# A nanobody against a fungal beta-glucosidase

A serine lay at the middle of this site, on a strand where both its hydroxyl and its backbone were open to hydrogen bonding. Around it were isoleucines, a histidine and several basic side chains. The target was beta-glucosidase from Rhizopus oryzae, possibly a single domain of it, and the binder was a nanobody of 116 residues.

Target sequence: MGYKWFDHKNITPQYEFGYGLSYTSFKYDNLKVNAKRDGKSSKVTATVSVKNSGSVDGAEIVQAYLTFPDNAGEPPKLLRGFEKVFIKKGKCETVKFTLGSTELSIWDTESASWVVPSGKFILHIGASSRDIKKSASFSL

Starting nanobody: QVQLVESGGGLVRTGGSLRLSCAASGSLSSNVETKWYRQAPGLQREWIATIIDDESPDYASSVEGRFTGSRENEETVYLYLNNLEPEDTAVYYCEVRDFNTGRSYWGQGTQVTVSS

Modelled complex:
Amino acid sequence: MGYKWFDHKNITPQYEFGYGLSYTSFKYDNLKVNAKRDGKSSKVTATVSVKNSGSVDGAEIVQAYLTFPDNAGEPPKLLRGFEKVFIKKGKCETVKFTLGSTELSIWDTESASWVVPSGKFILHIGASSRDIKKSASFSL
Amino acid sequence: QVQLVESGGGLVRTGGSLRLSCAASGSLSSNVETKWYRQAPGLQREWIATIIDDESPDYASSVEGRFTGSRENEETVYLYLNNLEPEDTAVYYCEVRDFNTGRSYWGQGTQVTVSS
């Protein structure tokens, strides 16, 4: 019962706006991405700084979306992670995402298997799918 | 609607340099991908550079080491063309993809002519 909602992010832009009882805003900066392919495994780590630039303490749900290489035929962005972080006014927190082969794979119908495609990916970090704050490319 | 304007093209001698700009009029989101292309007469359009946020740009091998892209601000990206050769003669275009809206925008191009 609860397992499916861990794989699906139930956060929408409307819930962010509906959660607008928060009177604070956040600034994203310093997105760093480190990617490697080691034999059959692939790993991407990313860190981003999130500052509470508003006048009150608050939480931000920081979301990670992935654009697969153009030749993979996937949708423009797919949610691959999120982190809820509480940040006091005027303070910064570093948020980290780790994407393994599962998060980096697409279904390949010809081989009937999950495959990490070769090429250029784009990692997007934001408050929602339509509120991307930072993006960075990496290759595998 | 966003409008892109390329500028900075012109006539230059071999070995010369130019700075192209891609400037948006209108509001882009803070999160865009800017690509530079060029098209010489009778040839297909060639990708030459990609700029995302503050990361180091990617370049086509034909221009790597000679061309440098940089983001000036949310509305403006530069492409520095150094050590120009006659083979660099082309119309240069920028494309901006807005990651928030999924929309892409193109400029009308700026002519670069390199004389021997």

Every structure and every effect on binding described here came from computation, not experiment. Residues are numbered sequentially along each chain, not by an antibody scheme.

That serine was the target's Ser135, and all three binding loops of the nanobody met it. Asn31 of CDR1 and Asp53 of CDR2 hydrogen-bonded to it, while Ile52 of CDR2 and Phe99 of CDR3 rested against it. To either side, the binder's Asn100 bonded to the backbone of target Asp131 and Ile132, and its Glu55 to target Ser137. Binder Asp58 formed a salt bridge with target Lys120. Each candidate made one change to the binder in the best design so far.

## Asp54 to Tyr

Changing Asp54 to Tyr in CDR2 made for a worse predicted binder. The aspartate had sat near the like charge of the target's Asp29, so removing it might have been expected to help. The tyrosine candidate, however, could not be placed reliably, leaving no contacts to explain the loss.

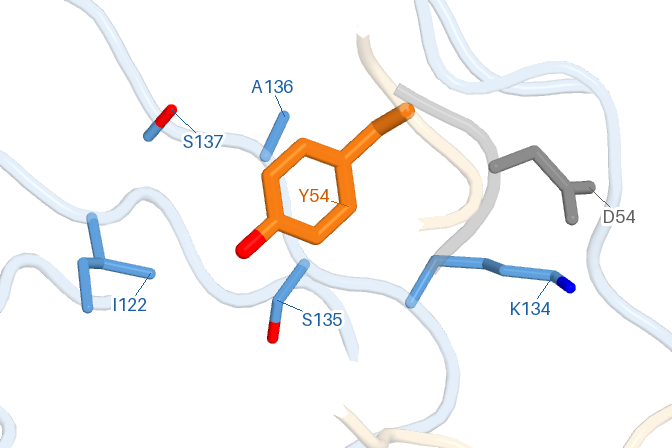
Asp54 to Tyr near target Ile122 and Lys134 through Ser137, with the old side chain gray, the new one orange and the target's residues blue. Each close-up shows one of several predicted models, with close polar atoms joined by dashes; a bond that most other predictions lack is treated as absent in the text.

## Asp54 to Leu

In the modelled complex, the Asp54 to Leu variant bound about as favorably as the starting design. Leucine removed the charge near target Asp29 but found no lasting contact, and the neighboring Asp53 lost its hydrogen bond to the target's Ser135 backbone. The two effects may have cancelled, and the change was not kept.

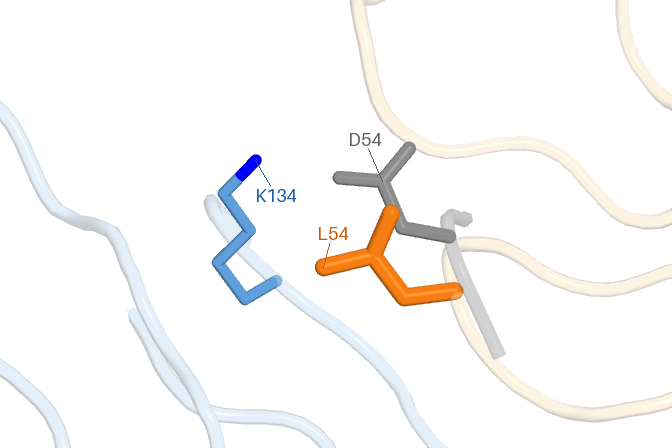
Asp54 to Leu, shown with target Lys134.

## Phe99 to Trp

By the model's reckoning, the Phe99 to Trp variant was a weaker binder. The phenyl ring had lain against target Ile122, His124 and Ser135, while its backbone bonded to target Lys77. No dependable pose emerged with tryptophan, whose larger ring perhaps did not fit that surface.

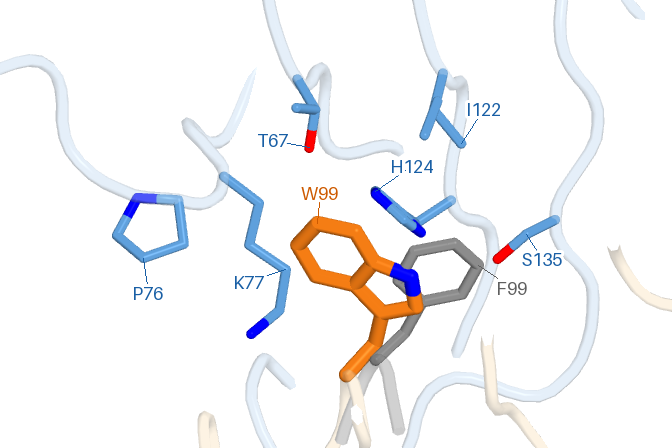
Phe99 to Trp among target Pro76, Lys77, Ile122, His124 and Ser135.

## Phe99 to Arg

Phe99 to Arg also appeared unfavorable to predicted binding, and the position of the binder became uncertain. A flexible, charged side chain was probably a poor substitute for a ring lying on the target's Ile122 and His124, especially in a site already rich in positive charge.

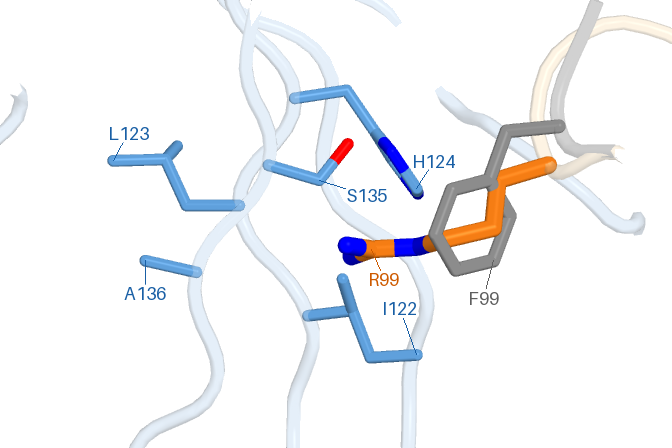
Phe99 to Arg, with the variant laid onto the earlier design's pose, beside target Ile122, His124 and Ser135.

## Gly102 to Glu

The next candidate changed Gly102 to Glu in CDR3, which enhanced computed binding. Glycine had made no persistent contact, whereas glutamate lay against the target's Pro76 and formed a salt bridge with its Lys77. The gain likely came from giving an idle position both the reach and the complementary charge to engage this edge of the site. This became the best design so far.

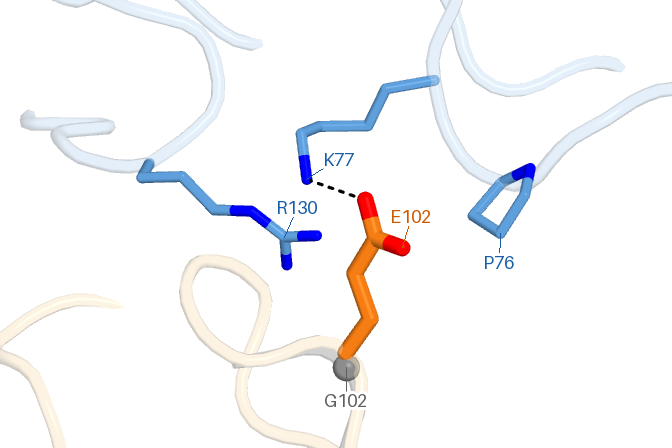
Gly102 to Glu near target Pro76, Lys77 and Arg130.

## Asn100 to Ile

Incorporating Asn100 to Ile sharply reduced predicted affinity. Asparagine had nestled against target Arg130, Asp131 and Ile132, hydrogen-bonding to the backbone of the last two. Isoleucine is similar in size but has no polar side-chain atoms. The candidate found no trustworthy pose, which suggested that those bonds helped locate CDR3.

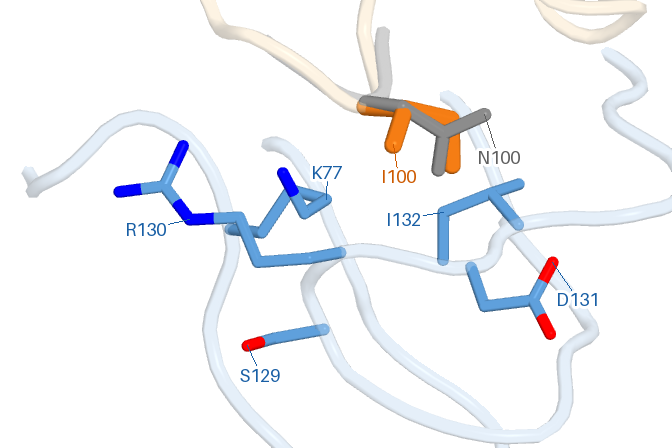
Asn100 to Ile, with the variant laid onto the earlier design's pose, beside target Lys77 and Ser129 through Ile132.

## Lys35 to Asn

Lys35 to Asn, at the end of CDR1, made for a much worse binder in the model, with no settled placement on the target. The lysine had only grazed the target's Asp70, too little to explain so large a loss. It may have supported the nanobody's own loops.

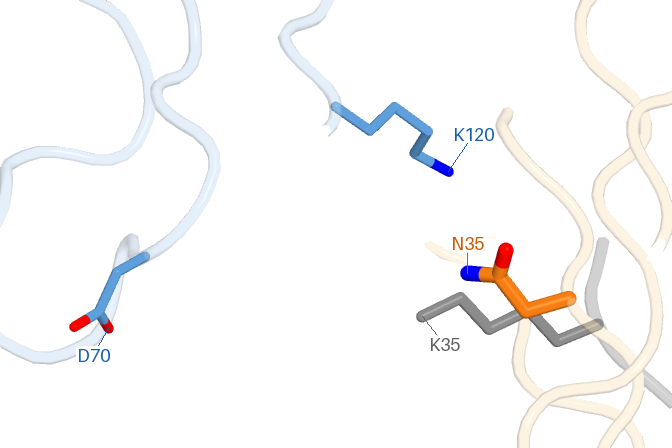
Lys35 to Asn, shown with target Asp70 and Lys120.

## Arg97 to Tyr

In simulations of the complex, the Arg97 to Tyr variant was predicted to bind more favorably than the best design so far. This CDR3 arginine had held no stable contact, and tyrosine merely brushed the target's Pro76, so contacts explained little. Removing a positive charge near a basic surface may have helped. The change was carried forward alongside Glu102.

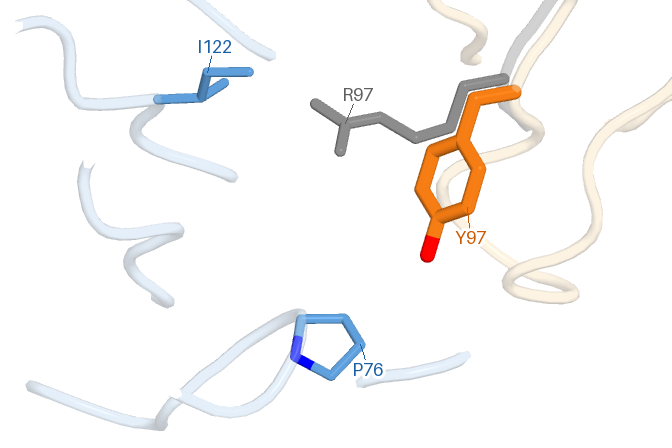
Arg97 to Tyr, shown with target Pro76 and Ile122.

## Phe99 to Ile

The model judged the Phe99 to Ile variant a far weaker binder and could not dock it convincingly. Isoleucine kept the hydrophobic character of the position, but its short, branched side chain probably could not cover target Ile122, His124 and Ser135 as the flat ring had.

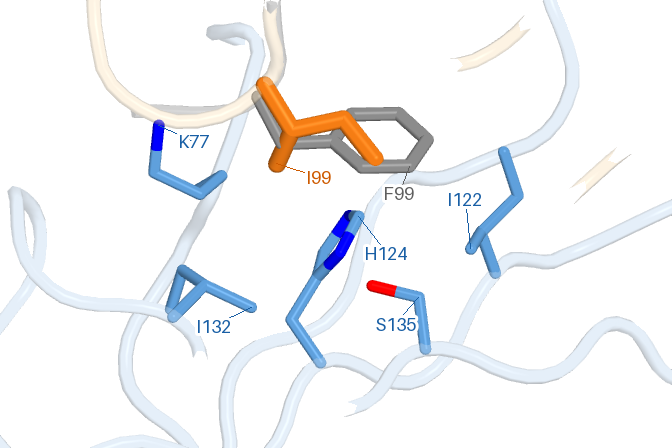
Phe99 to Ile among target Lys77, Ile122, His124, Ile132 and Ser135.

## Arg103 to Lys

Arg103 to Lys seemed of little consequence for predicted binding. Neither side chain at this CDR3 position kept hold of the target, and the charge was conserved. Arginine was retained.

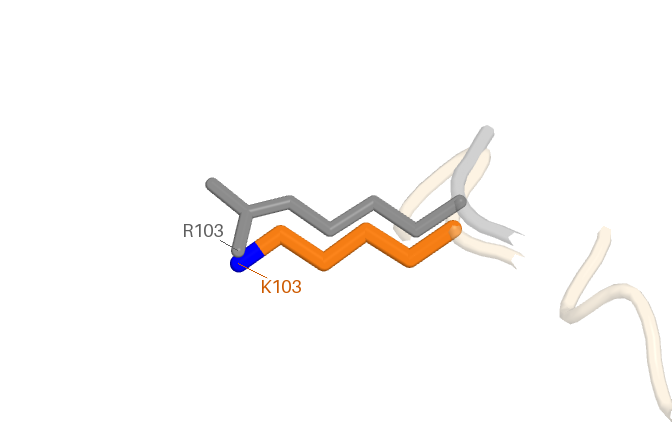
Arg103 to Lys, with no target residue close enough to be drawn.

## Asn31 to Ser

Next came Asn31 to Ser in CDR1, and modelled binding was enhanced by it. Asparagine had leaned on target Ile132 and hydrogen-bonded to Ser135. Serine kept both contacts and added a bond to the Ser135 backbone, while the binder's Ser30 gained one to the backbone of Ile132. The shorter side chain apparently let the loop sit more snugly along the strand. Ser31 joined Tyr97 and Glu102 in the best design so far.

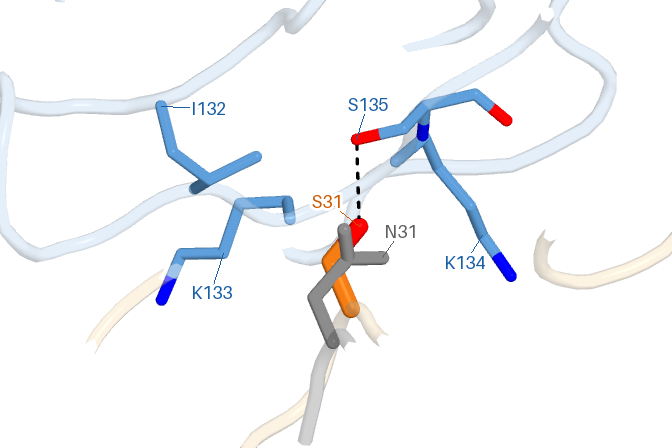
Asn31 to Ser beside target Ile132, Lys133, Lys134 and Ser135.

## Phe99 to Leu

Incorporating Phe99 to Leu greatly lowered computed affinity and left the pose unresolved. Leucine branches differently from isoleucine but likewise lacks a flat face to lay on the target's Ile122 and His124. With tryptophan and arginine also disfavored, the position seemed to need the particular size and shape of a phenyl ring.

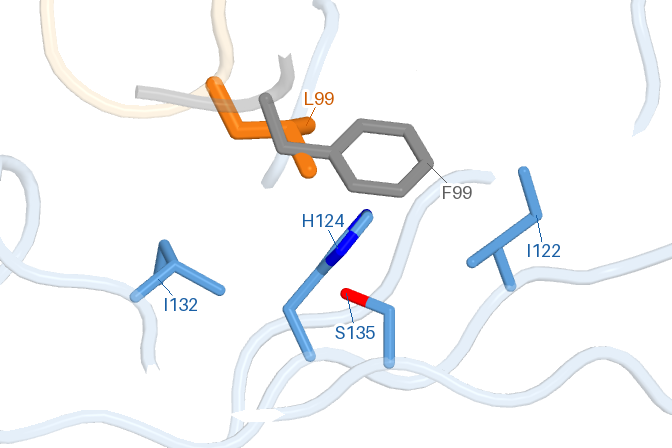
Phe99 to Leu among target Ile122, His124, Ile132 and Ser135.

## Asp54 to Trp

Asp54 to Trp made for a far worse predicted binder. By this stage the aspartate, though still near target Asp29, also formed a salt bridge with target Lys134. Tryptophan instead spread over the target's Ile122, Ser135, Ala136 and Ser137, hydrogen-bonding to the last, and the binder moved.

The binder's Glu55 gained a salt bridge with target Lys120, but its Ile52 lost contact with Ile122 and Ser135, and its Ser30 lost the bond to Ile132. The large ring seemed to win its contacts by displacing more useful ones.

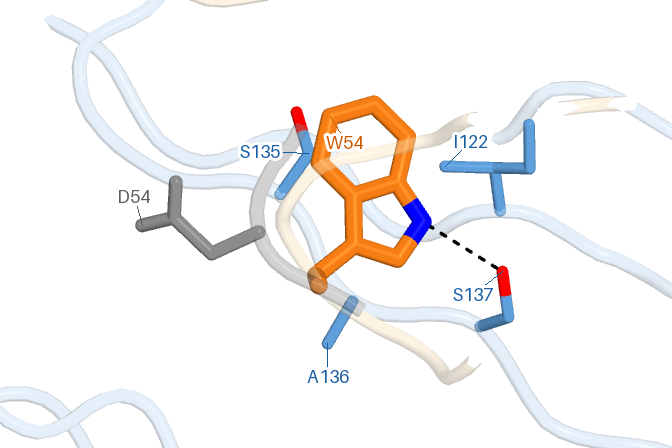
Asp54 to Trp, with the old binder laid onto the new pose, beside target Ile122, Ser135, Ala136 and Ser137.

## Asp54 to Phe

In the simulated complex, the Asp54 to Phe variant was predicted to bind less favorably than the best design so far. Phenylalanine gave up the salt bridge with target Lys134 and made no durable contact in return. All three aromatic residues had now fared worse here, whereas leucine had been tolerated in the starting design, suggesting that the position was ill suited to bulky rings.

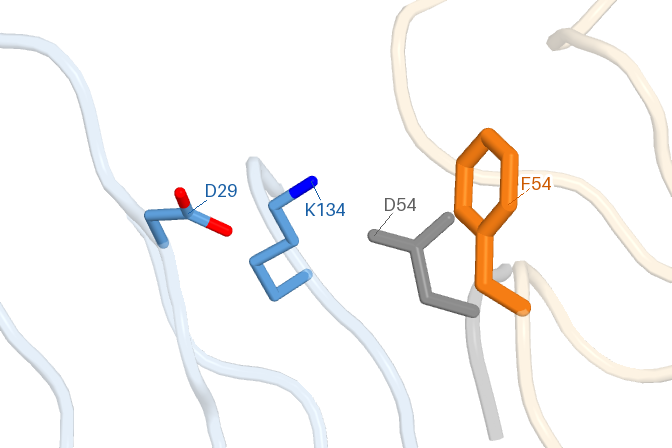
Asp54 to Phe, shown with target Asp29 and Lys134.

## Glu102 to Lys

By the model's estimate, the Glu102 to Lys variant was a much weaker binder. The contact with target Pro76 and the salt bridge with Lys77 disappeared, nothing steady replaced them, and the nanobody shifted. Reversing the charge probably turned attraction to Lys77 into repulsion, consistent with the earlier gain from glutamate.

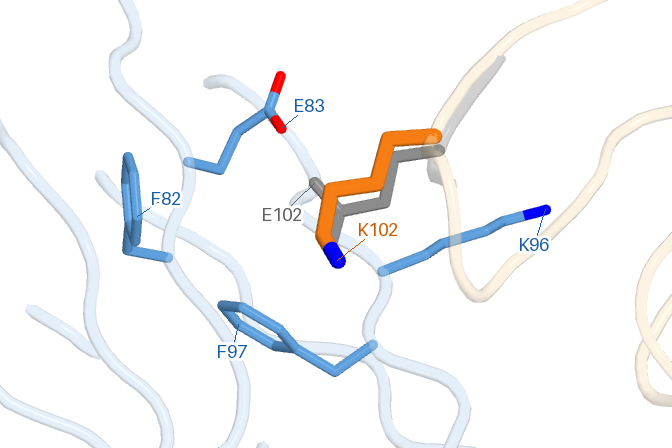
Glu102 to Lys, with the old binder laid onto the new pose, shown with target Phe82, Glu83, Lys96 and Phe97.

## Asp53 to Arg

Asp53 to Arg appeared strongly unfavorable to modelled binding. Aspartate had hydrogen-bonded to the target's Ser135 backbone, whereas arginine scarcely reached that residue. The other loops suffered too: Ser30 lost its bond to target Ile132, Phe99 its contact with Ser135, and Glu102 its contact with Pro76. A long, positive side chain near the target's Lys133 and Lys134 may have loosened the whole fit.

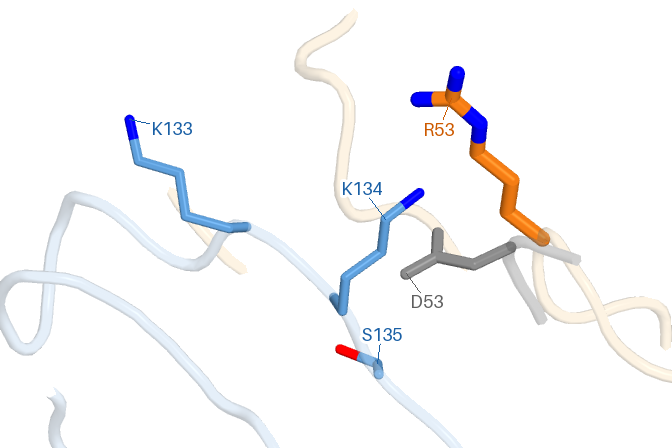
Asp53 to Arg beside target Lys133, Lys134 and Ser135.

## Ser31 to Tyr

This candidate changed Ser31 to Tyr, and predicted binding was greatly diminished. Tyrosine lay against target Ile132, Lys134 and Ser135 and bonded to the Lys133 backbone, but serine's hydrogen bonds to Ser135 were gone and the pose moved.

In the new position, the binder's Asp54, Ser56 and Tyr97 picked up contacts with target Ser137, Lys120 and Pro76, respectively. Meanwhile Ser30 lost its bond to Ile132, and both Ile52 and Asp53 let go of Ser135. The order of preference, serine over asparagine and tyrosine, suggested that close approach to the strand required a small side chain.

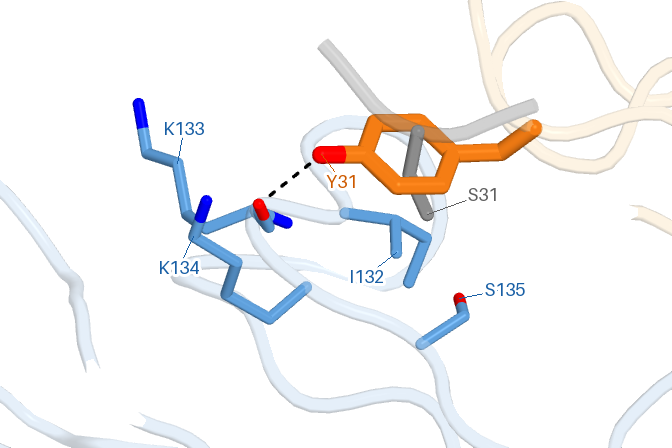
Ser31 to Tyr beside target Ile132, Lys133, Lys134 and Ser135.

## What the target wanted from a binder

The best design overall combined Gly102 to Glu, Arg97 to Tyr and Asn31 to Ser. It was predicted to bind far better than the starting nanobody, although its modelled interface was only moderately certain.

Final nanobody: QVQLVESGGGLVRTGGSLRLSCAASGSLSSSVETKWYRQAPGLQREWIATIIDDESPDYASSVEGRFTGSRENEETVYLYLNNLEPEDTAVYYCEVYDFNTERSYWGQGTQVTVSS

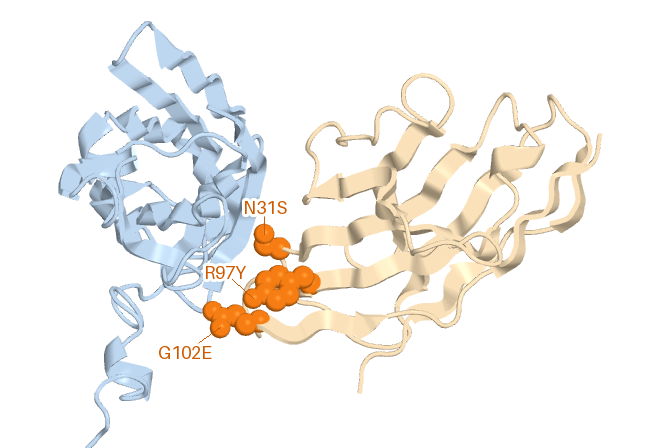
The whole final complex, with the target pale blue, the binder pale orange and the side chains that differ from the start as orange spheres.

The predictions favored a binder that followed the target's Asp131 to Ser137 stretch closely, using a small hydroxyl at position 31, aspartate at 53 and asparagine at 100 for hydrogen bonds. Ser30, Ile52 and Glu55 also held this stretch, but were never varied. Beside it, the target's Ile122 and His124 were best met by phenylalanine at 99.

At the basic rim, the predictions favored glutamate at 102, paired with target Lys77. The binder's Asp54 paired with Lys134, and its untested Glu33 and Asp58 with Lys120. Tyrosine was preferred to arginine at 97 and lysine to asparagine at 35, both for unclear reasons, while 103 accepted either basic residue tried.

The changes to avoid, by these predictions, were aromatic rings at 31 or 54, positive charge at 53 or 102, a nonpolar side chain at 100, and any of the tested replacements for Phe99. New contacts did not compensate when they came at the cost of the arrangement around the target's Ser135.